Student: How does a binder grip a site where acidic side chains, exposed hydrophobic groups and basic residues all lie close together? The target is methylated-DNA--protein-cysteine methyltransferase from Candidatus Marinimicrobia, and the binder is a helical miniprotein of 70 residues.

Target sequence: MTMTMTMTIHYSGLETIVGPMFVATHDAGVCALQFGANAEEDLVYYLAKTYRSAAIIPDQSGKNAETIKQLKEYFAGTRRTFELELAPVGTAFQRKVWSTLGTIPYGETRSYADVAALTGNPKACRAVGNANNKNPISVIIPCHRVIAADGTLGGYGGGEKFKMMLLNHECARYKT

Starting binder: DVEEFFRKLRRALRRVKSERSLRKLIRYSRRILRIFARKSGGSPEEIYERFARLVRKYIRRIRRRNRRRR

Here is the predicted structure of the unmutated complex.
């Protein structure tokens, strides 16, 4: 007899300056955030890929209420830090990068090399960039605060518009 | 009805060859799925669980195919 307890992941949406945003939470904490025109299906795809035995359900019990409140405060300009339990899935290296990103203050930026050094692996600049791009909880884990050493947004163009929007929201300095 | 929805979904999933196409199918299918979940009156969790299980199966199939082509 197969008595499998299926994990339930609850997701909620909100509108933001970077478009529709969807956030997901399970018992261990916030586990995913996607934004943009395709945010909901991108979130569902990510969760289905990442969690082998999970129901992925619109939140009807307030599991994301606190997360939504803090996101609204962030975009309103009244919150600079998030106080949330996070449960990102990744390798040990990825989780170390994401933890390091969390130390970058609101309105500040760091280079990919700065982050590599902070992780204790200063040669890992490219690997930091890859981990930064695989951040499952964007905004809350502030991958947008990492930029190129010359002060530009980065070595590749994907997602620069959204990075710029978030940095401008934070009044951070960067080169165009 | 719900069973017809899942029959059509399964047929469409068999033809999906890329992650982009799968994401499009997820988008359209979940719009319809929400209608059935609202009308279930009981436990919409089962409908969402069934959907997630099917999608997960085909994500794995696409990823295996892509690995062989690399």

Tutor: It has to match each patch in turn. All structures and binding effects here are computed predictions, with no experimental measurements behind them. The binder's second helix lies against the target helix bearing Glu40, Glu41, Asp42, Val44 and Tyr45. Its third helix reaches target Ala48 and Lys49, then the loop and strand from Tyr51 to Pro58. Each step makes swaps in the current lead, the best binder so far, and is judged against it.

Student: The first step is Glu45Gln/Arg56Glu, in the third helix. Binder Glu45 rests on target Ile57, while Arg56 lies against target Arg52 and hydrogen-bonds to the backbone of Ala48, Tyr51, Arg52 and Ala54. What happens?

Tutor: The variant ranks lower, with no reliable binding pose. Glutamate cannot donate those hydrogen bonds, which may matter, but the swaps cannot be judged separately.

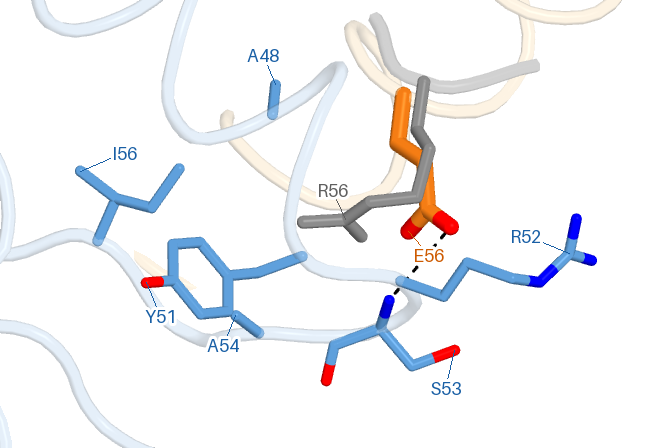
Arg56Glu near target Ala48, Tyr51, Arg52 and Ala54, with the old side chain gray, the new one orange and target residues blue. Throughout, dashed lines are the polar contacts of just the one model drawn; the text counts only contacts that most of the models share.

Student: What about Val55Gln? This third-helix valine only grazes target Ala48.

Tutor: The calculation disfavors it, and the pose becomes uncertain. So light a contact hardly explains that; perhaps valine supports the packing of the binder's own helices.

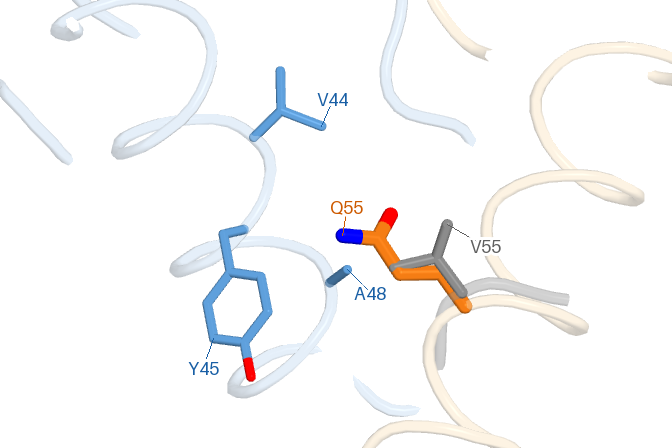
Val55Gln beside target Val44, Tyr45 and Ala48.

Student: Arg30Ala/Arg56Ala shortens the arginine at the target loop and one in the second helix. Binder Arg30 touches target Tyr11 and hydrogen-bonds to it and to the Ile56 backbone.

Tutor: That ranks far lower, and no dependable complex emerges. Both helices probably lose an anchor, with only a methyl group left in its place.

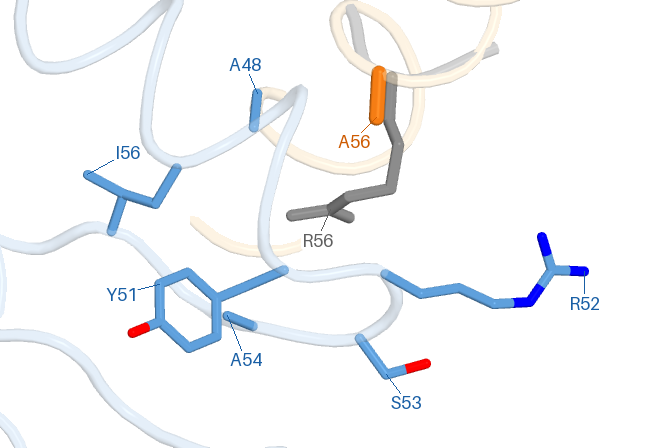
Arg56Ala, overlaid on the earlier design's pose, near target Ala48, Arg52 and Ala54.

Student: And Arg34Ile/Arg56Lys? Binder Arg34, in the second helix, forms a salt bridge with target Glu40, and Arg56 has its backbone bonds.

Tutor: It is computed to be strongly unfavorable, with no trustworthy placement. Isoleucine cannot pair with an acid, and lysine keeps the charge without arginine's broad array of hydrogen-bond donors. Either could contribute.

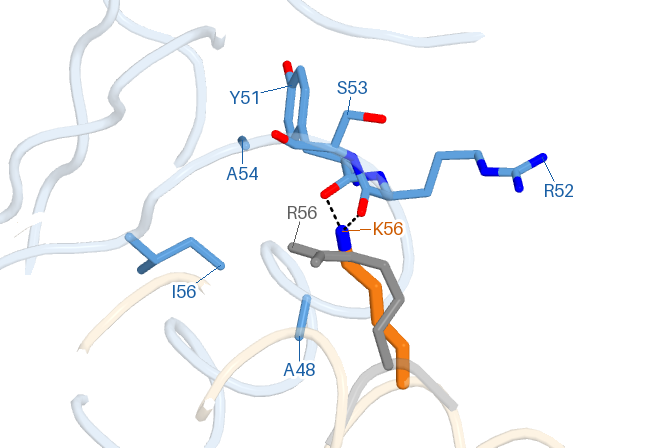
Arg56Lys near target Tyr51, Arg52 and Ser53.

Student: Arg27Lys/Arg56Leu again changes the loop contact. In the second helix, Arg27 hydrogen-bonds to target Asn38 and lies along Glu41, forming a salt bridge.

Tutor: The calculation strongly disfavors the pair and leaves the pose unresolved. Lysine could still pair with Glu41, whereas leucine offers the polar loop no hydrogen bonds, so I tentatively suspect the leucine.

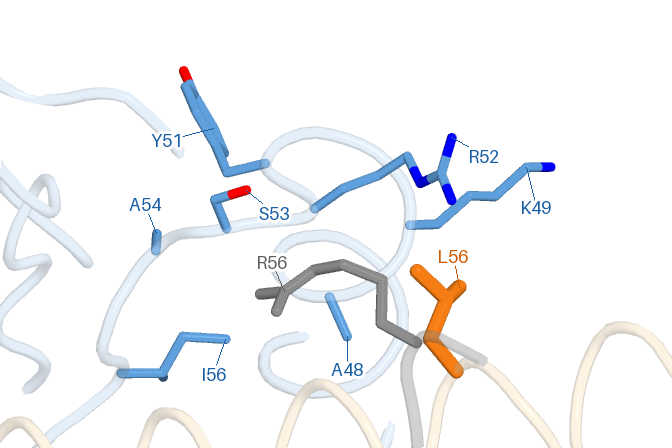
Arg56Leu near target Lys49, Arg52 and Ser53.

Student: How does Arg27Glu/Ile59Ser fare? Arg27 has those Asn38 and Glu41 contacts, and third-helix Ile59 sits against target Tyr45, Ala48 and Lys49.

Tutor: It ranks much lower and has no convincing pose. An acid facing Glu41 should be repelled, and a small, polar serine would leave Ile59's hydrophobic patch poorly covered.

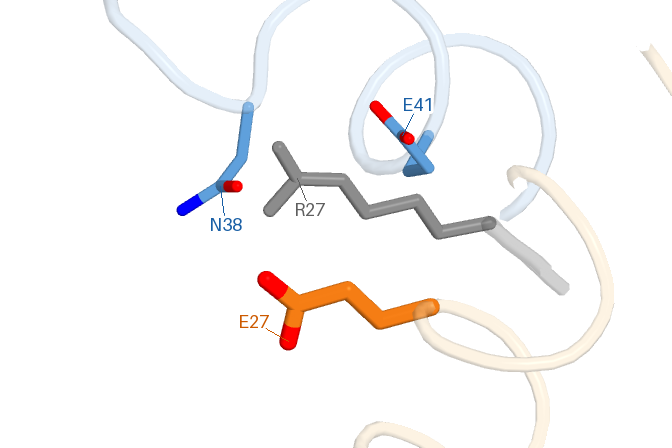
Arg27Glu beside target Asn38 and Glu41.

Student: Arg27Glu/Glu49Ala repeats that charge reversal opposite Glu41. Binder Glu49, in the third helix, just brushes target Thr6 and Ala55.

Tutor: This too is heavily disfavored, without a settled pose. The shared Glu27 suggests repulsion by the acidic target helix, although it never appears alone.

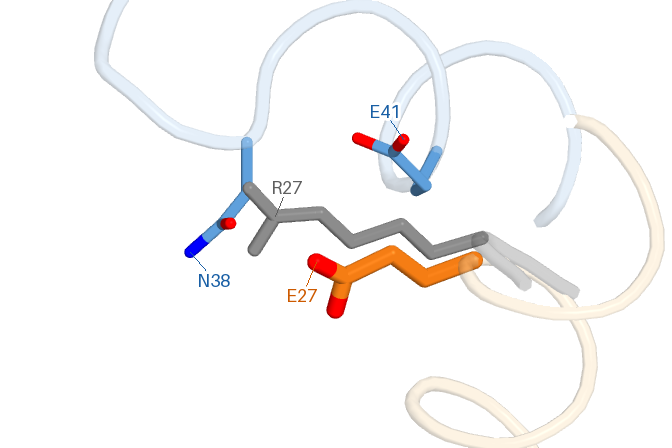
Arg27Glu with target Asn38 and Glu41.

Student: Next is Tyr48Leu/Arg56Asn. Binder Tyr48, in the third helix, covers target Ile57 and Pro58, and Arg56 holds the loop backbone.

Tutor: The result is computed to be very unfavorable, and the binder cannot be placed with confidence. Leucine lacks the ring's broad face, and asparagine is probably too short to reproduce arginine's bonds.

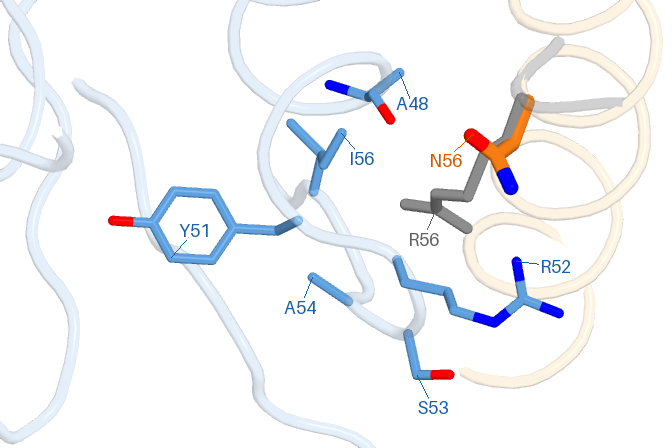
Arg56Asn, superimposed on the earlier design's pose, near target Tyr51, Arg52 and Ser53.

Student: What about Arg56Asp alone, replacing the arginine that bonds to the backbone and lies against target Arg52?

Tutor: It ranks far higher and becomes the current lead. Asp56 nestles against target Arg52 and Ser53, forming a salt bridge with the first and a hydrogen bond with the second. Elsewhere, binder Arg23 pairs with target Glu41, and Arg30 and Arg34 settle against Ile56 and Pro58. Binder Ile26 loses its packing on Glu41 and Val44, and Arg27 its bond to Asn38.

A short acid plausibly suits this basic loop, so the arginine's backbone bonds are dispensable. The earlier glutamate might be too long, or might be let down by Glu45Gln.

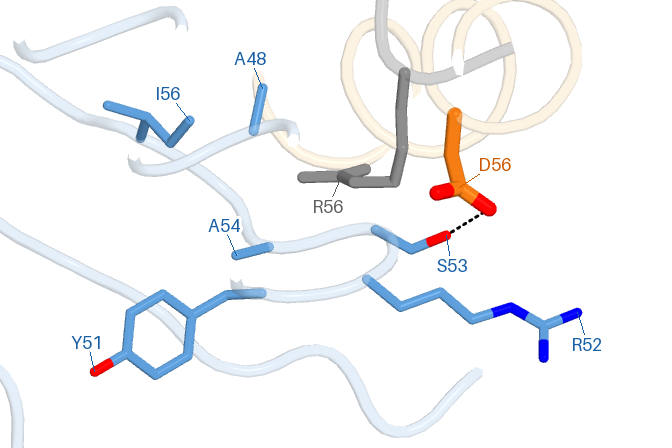
Arg56Asp beside target Arg52 and Ser53.

Student: Now Leu25Ile/Arg31Ile, on the Asp56 design. Neither second-helix residue keeps steady contact with the target.

Tutor: The variant ranks far lower, lacking a reliable pose. Interface contacts do not explain it, though two β-branched residues might unsettle the helix.

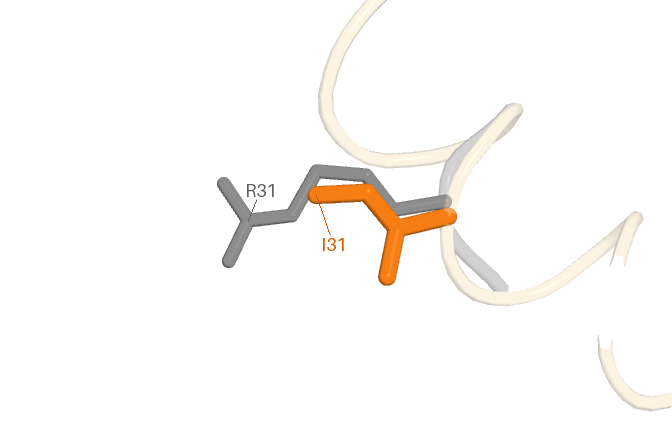
Arg31Ile, overlaid on the earlier design's pose, with no target residue near enough to show.

Student: And Arg27Ala/Arg53Pro? Arg27 still lies along target Glu41 with its salt bridge, while third-helix Arg53 skims target Thr4, Thr6 and Ser53.

Tutor: The calculation disfavors it by a wide margin and finds no secure arrangement. Proline lacks the backbone NH a helix needs, so it could distort the stretch carrying Asp56. The alanine's effect cannot be separated out.

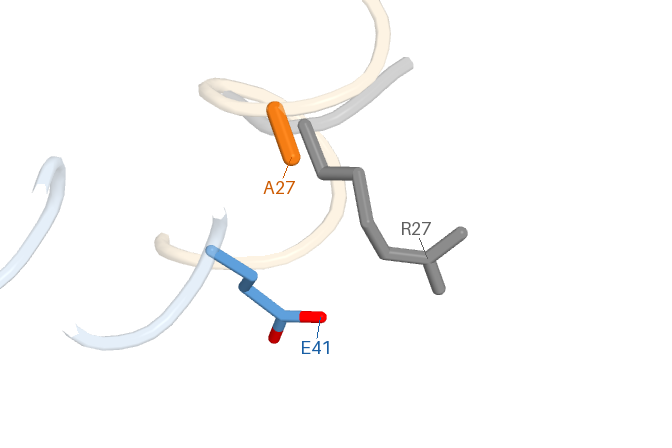
Arg27Ala, placed on the earlier design's pose, beside target Glu41.

Student: What of Glu19Asn/Arg63Asp? Second-helix Glu19 touches and hydrogen-bonds to target Tyr45, and third-helix Arg63 rests against target Lys49.

Tutor: It ranks about level, so the current lead stays. Asn19 keeps the hydrogen bond but loses the packing, and Asp63 forms a salt bridge with Lys49. The effects may cancel, or both may be small.

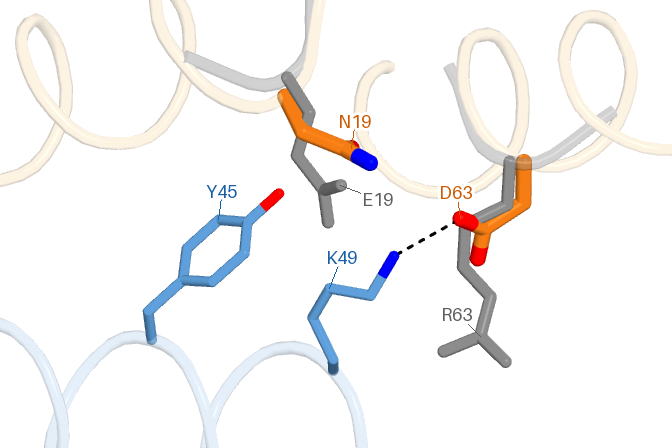
Glu19Asn/Arg63Asp with target Tyr45 and Lys49.

Student: Ala52Leu enlarges a third-helix residue that sits against target Ser53. How does it do?

Tutor: It is computed to be highly unfavorable, and no credible pose remains. The helix probably passes too close to the target here to admit a leucine.

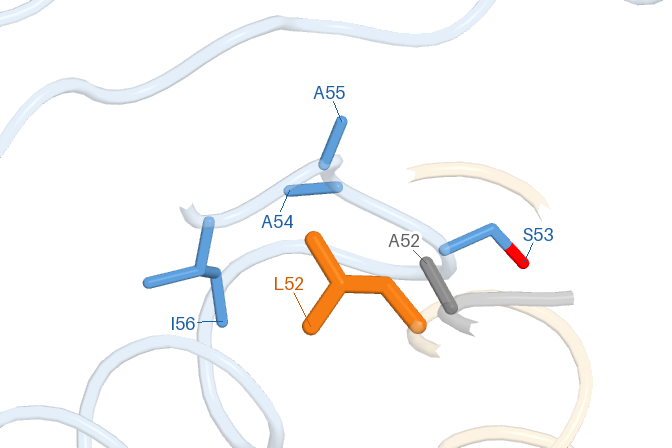
Ala52Leu, superimposed on the earlier design's pose, near target Ser53, Ala54, Ala55 and Ile56.

Student: Then Arg27Ala/Arg30Leu. Arg27 pairs with target Glu41, and Arg30 now touches Val44 and Ile56 while hydrogen-bonding to Tyr11 and the Ile56 backbone.

Tutor: The calculation favors this pair, and both swaps join Asp56 in the current lead. Ala27 still touches target Glu41, Leu30 lies against Glu40 and Val44, and binder Ile26 regains Glu41 and Val44. Binder Glu49 shifts from Thr6 to Ala55, while the Arg23 bridge to Glu41 and the Arg34 contact with Pro58 disappear.

Snug nonpolar packing seems to outweigh the lost polar bonds, though neither swap earns the credit alone. Ala27's presence here also points toward proline as the earlier problem.

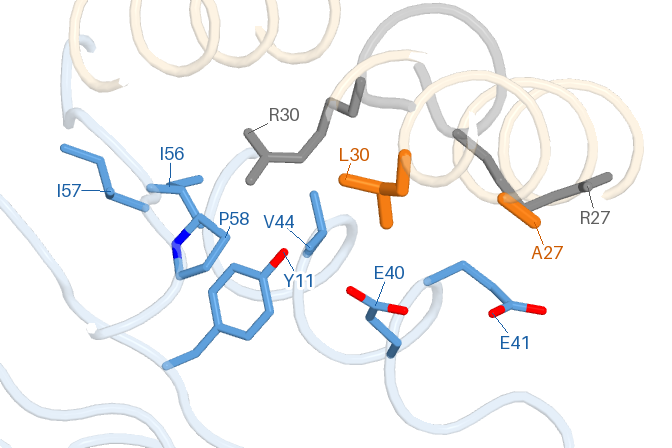
Arg27Ala/Arg30Leu near target Tyr11, Glu40, Glu41, Val44 and Ile56.

Student: Does the same approach extend to Arg34Val, where the arginine pairs with target Glu40?

Tutor: That ranks much lower, with the pose in doubt. Valine cannot make the salt bridge and is a poorer helix former. With the earlier isoleucine variant, this suggests keeping the arginine.

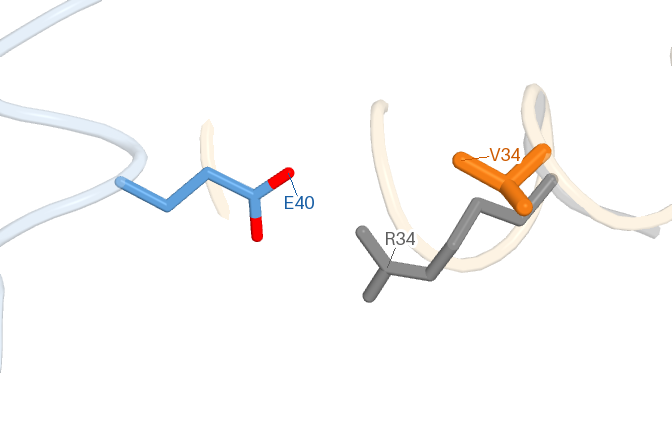
Arg34Val, overlaid on the earlier design's pose, beside target Glu40.

Student: Lys39Arg/Asn66Leu changes a residue in the second helix and one in the third, neither consistently touching the target. What follows?

Tutor: It is computed to be favorable, and both swaps are carried forward. Neither new residue makes steady target contact. Still, binder Glu49 gains packing on target Ile57, Arg53 reaches Met5, and Asp56 bonds to the Ser53 backbone. Binder Ala52 and Val55 lose their packing on Ile56 and Ala48, respectively. The cause is unclear, although leucine suits a helix better than asparagine and might steady it.

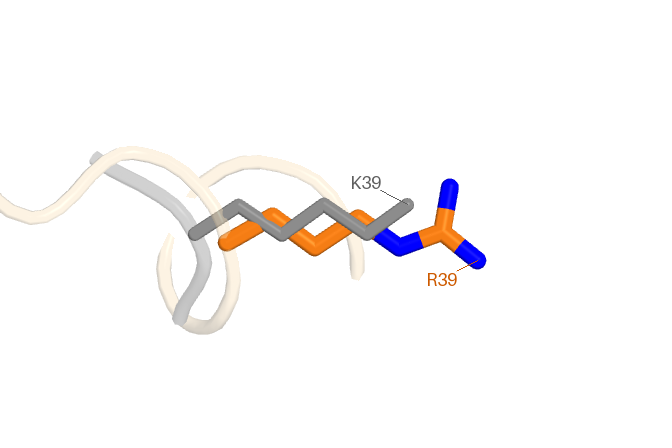
Lys39Arg, with no target residue within range of the view.

Student: How about Glu49Gln/Val55Gln? Binder Glu49 now rests on target Ile57, and Val55 is only in glancing contact with Ala48.

Tutor: The pair is strongly disfavored. Gln49 lies on target Ala55 instead, and Gln55 presses against Ala48. Binder Arg53 loses Met5, and Asp56 loses its bond to the Ser53 backbone, suggesting that the third helix shifts.

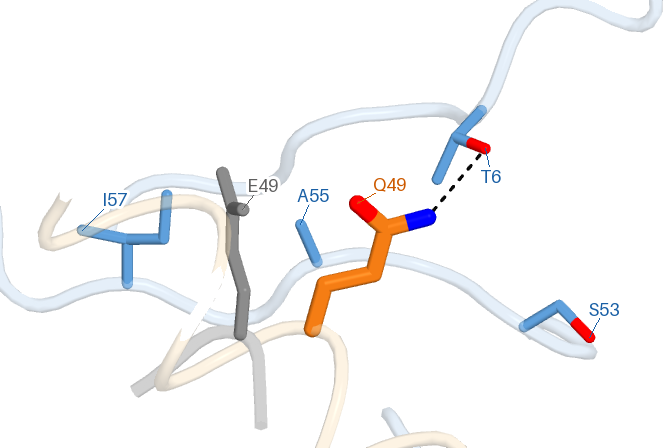
Glu49Gln near target Thr6, Ser53, Ala55 and Ile57.

Student: And Val55Gln by itself in the current lead, where valine hardly reaches target Ala48?

Tutor: It ranks far lower and yields no dependable pose, so this swap could account for the preceding loss. Glutamine here is disfavored in every setting tried, perhaps because the space needs something compact and nonpolar.

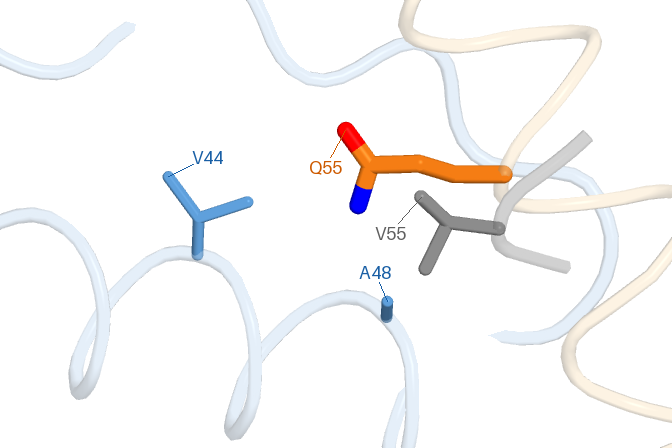
Val55Gln near target Val44 and Ala48.

Student: Which design comes out best overall?

Tutor: The one carrying Arg27Ala/Arg30Leu/Lys39Arg/Arg56Asp/Asn66Leu. It ranks far higher than the start, and its interface is predicted with confidence.

Final binder: DVEEFFRKLRRALRRVKSERSLRKLIAYSLRILRIFARRSGGSPEEIYERFARLVDKYIRRIRRRLRRRR

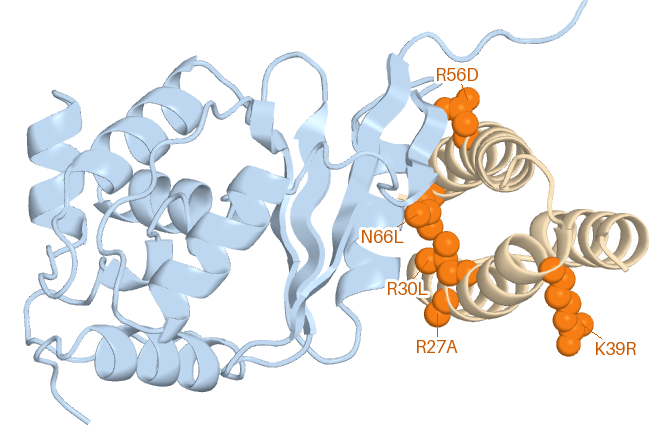
The final complex, with the target pale blue, the binder pale orange and side chains that differ from the start as orange spheres.

Student: So what does this target want from a binder?

Tutor: The predictions favor a nonpolar center with polar partners around it. Binder Leu22, Ile26, Leu30 and Ile59 cover the target helix around Val44, Tyr45 and Ala48, with Ala27 against Glu41, while binder Tyr48 covers Ile57 and Pro58. Binder Arg23 and Arg34 pair with target Asp42 and Glu40, and Glu19 bonds to Tyr45. Several of these roles rest on modelled contacts without an isolating swap.

The clearest gain comes from a short acid at binder position 56, facing the Arg52 and Ser53 loop, although in the final model it retains only a hydrogen bond to the Ser53 backbone. The predictions also favor keeping alanine at 52 and valine at 55. They weigh against bulk at 52, glutamine at 55 and a β-branched hydrophobic residue at 34, and, less certainly, against an acid at 27, serine at 59 or proline within the third helix.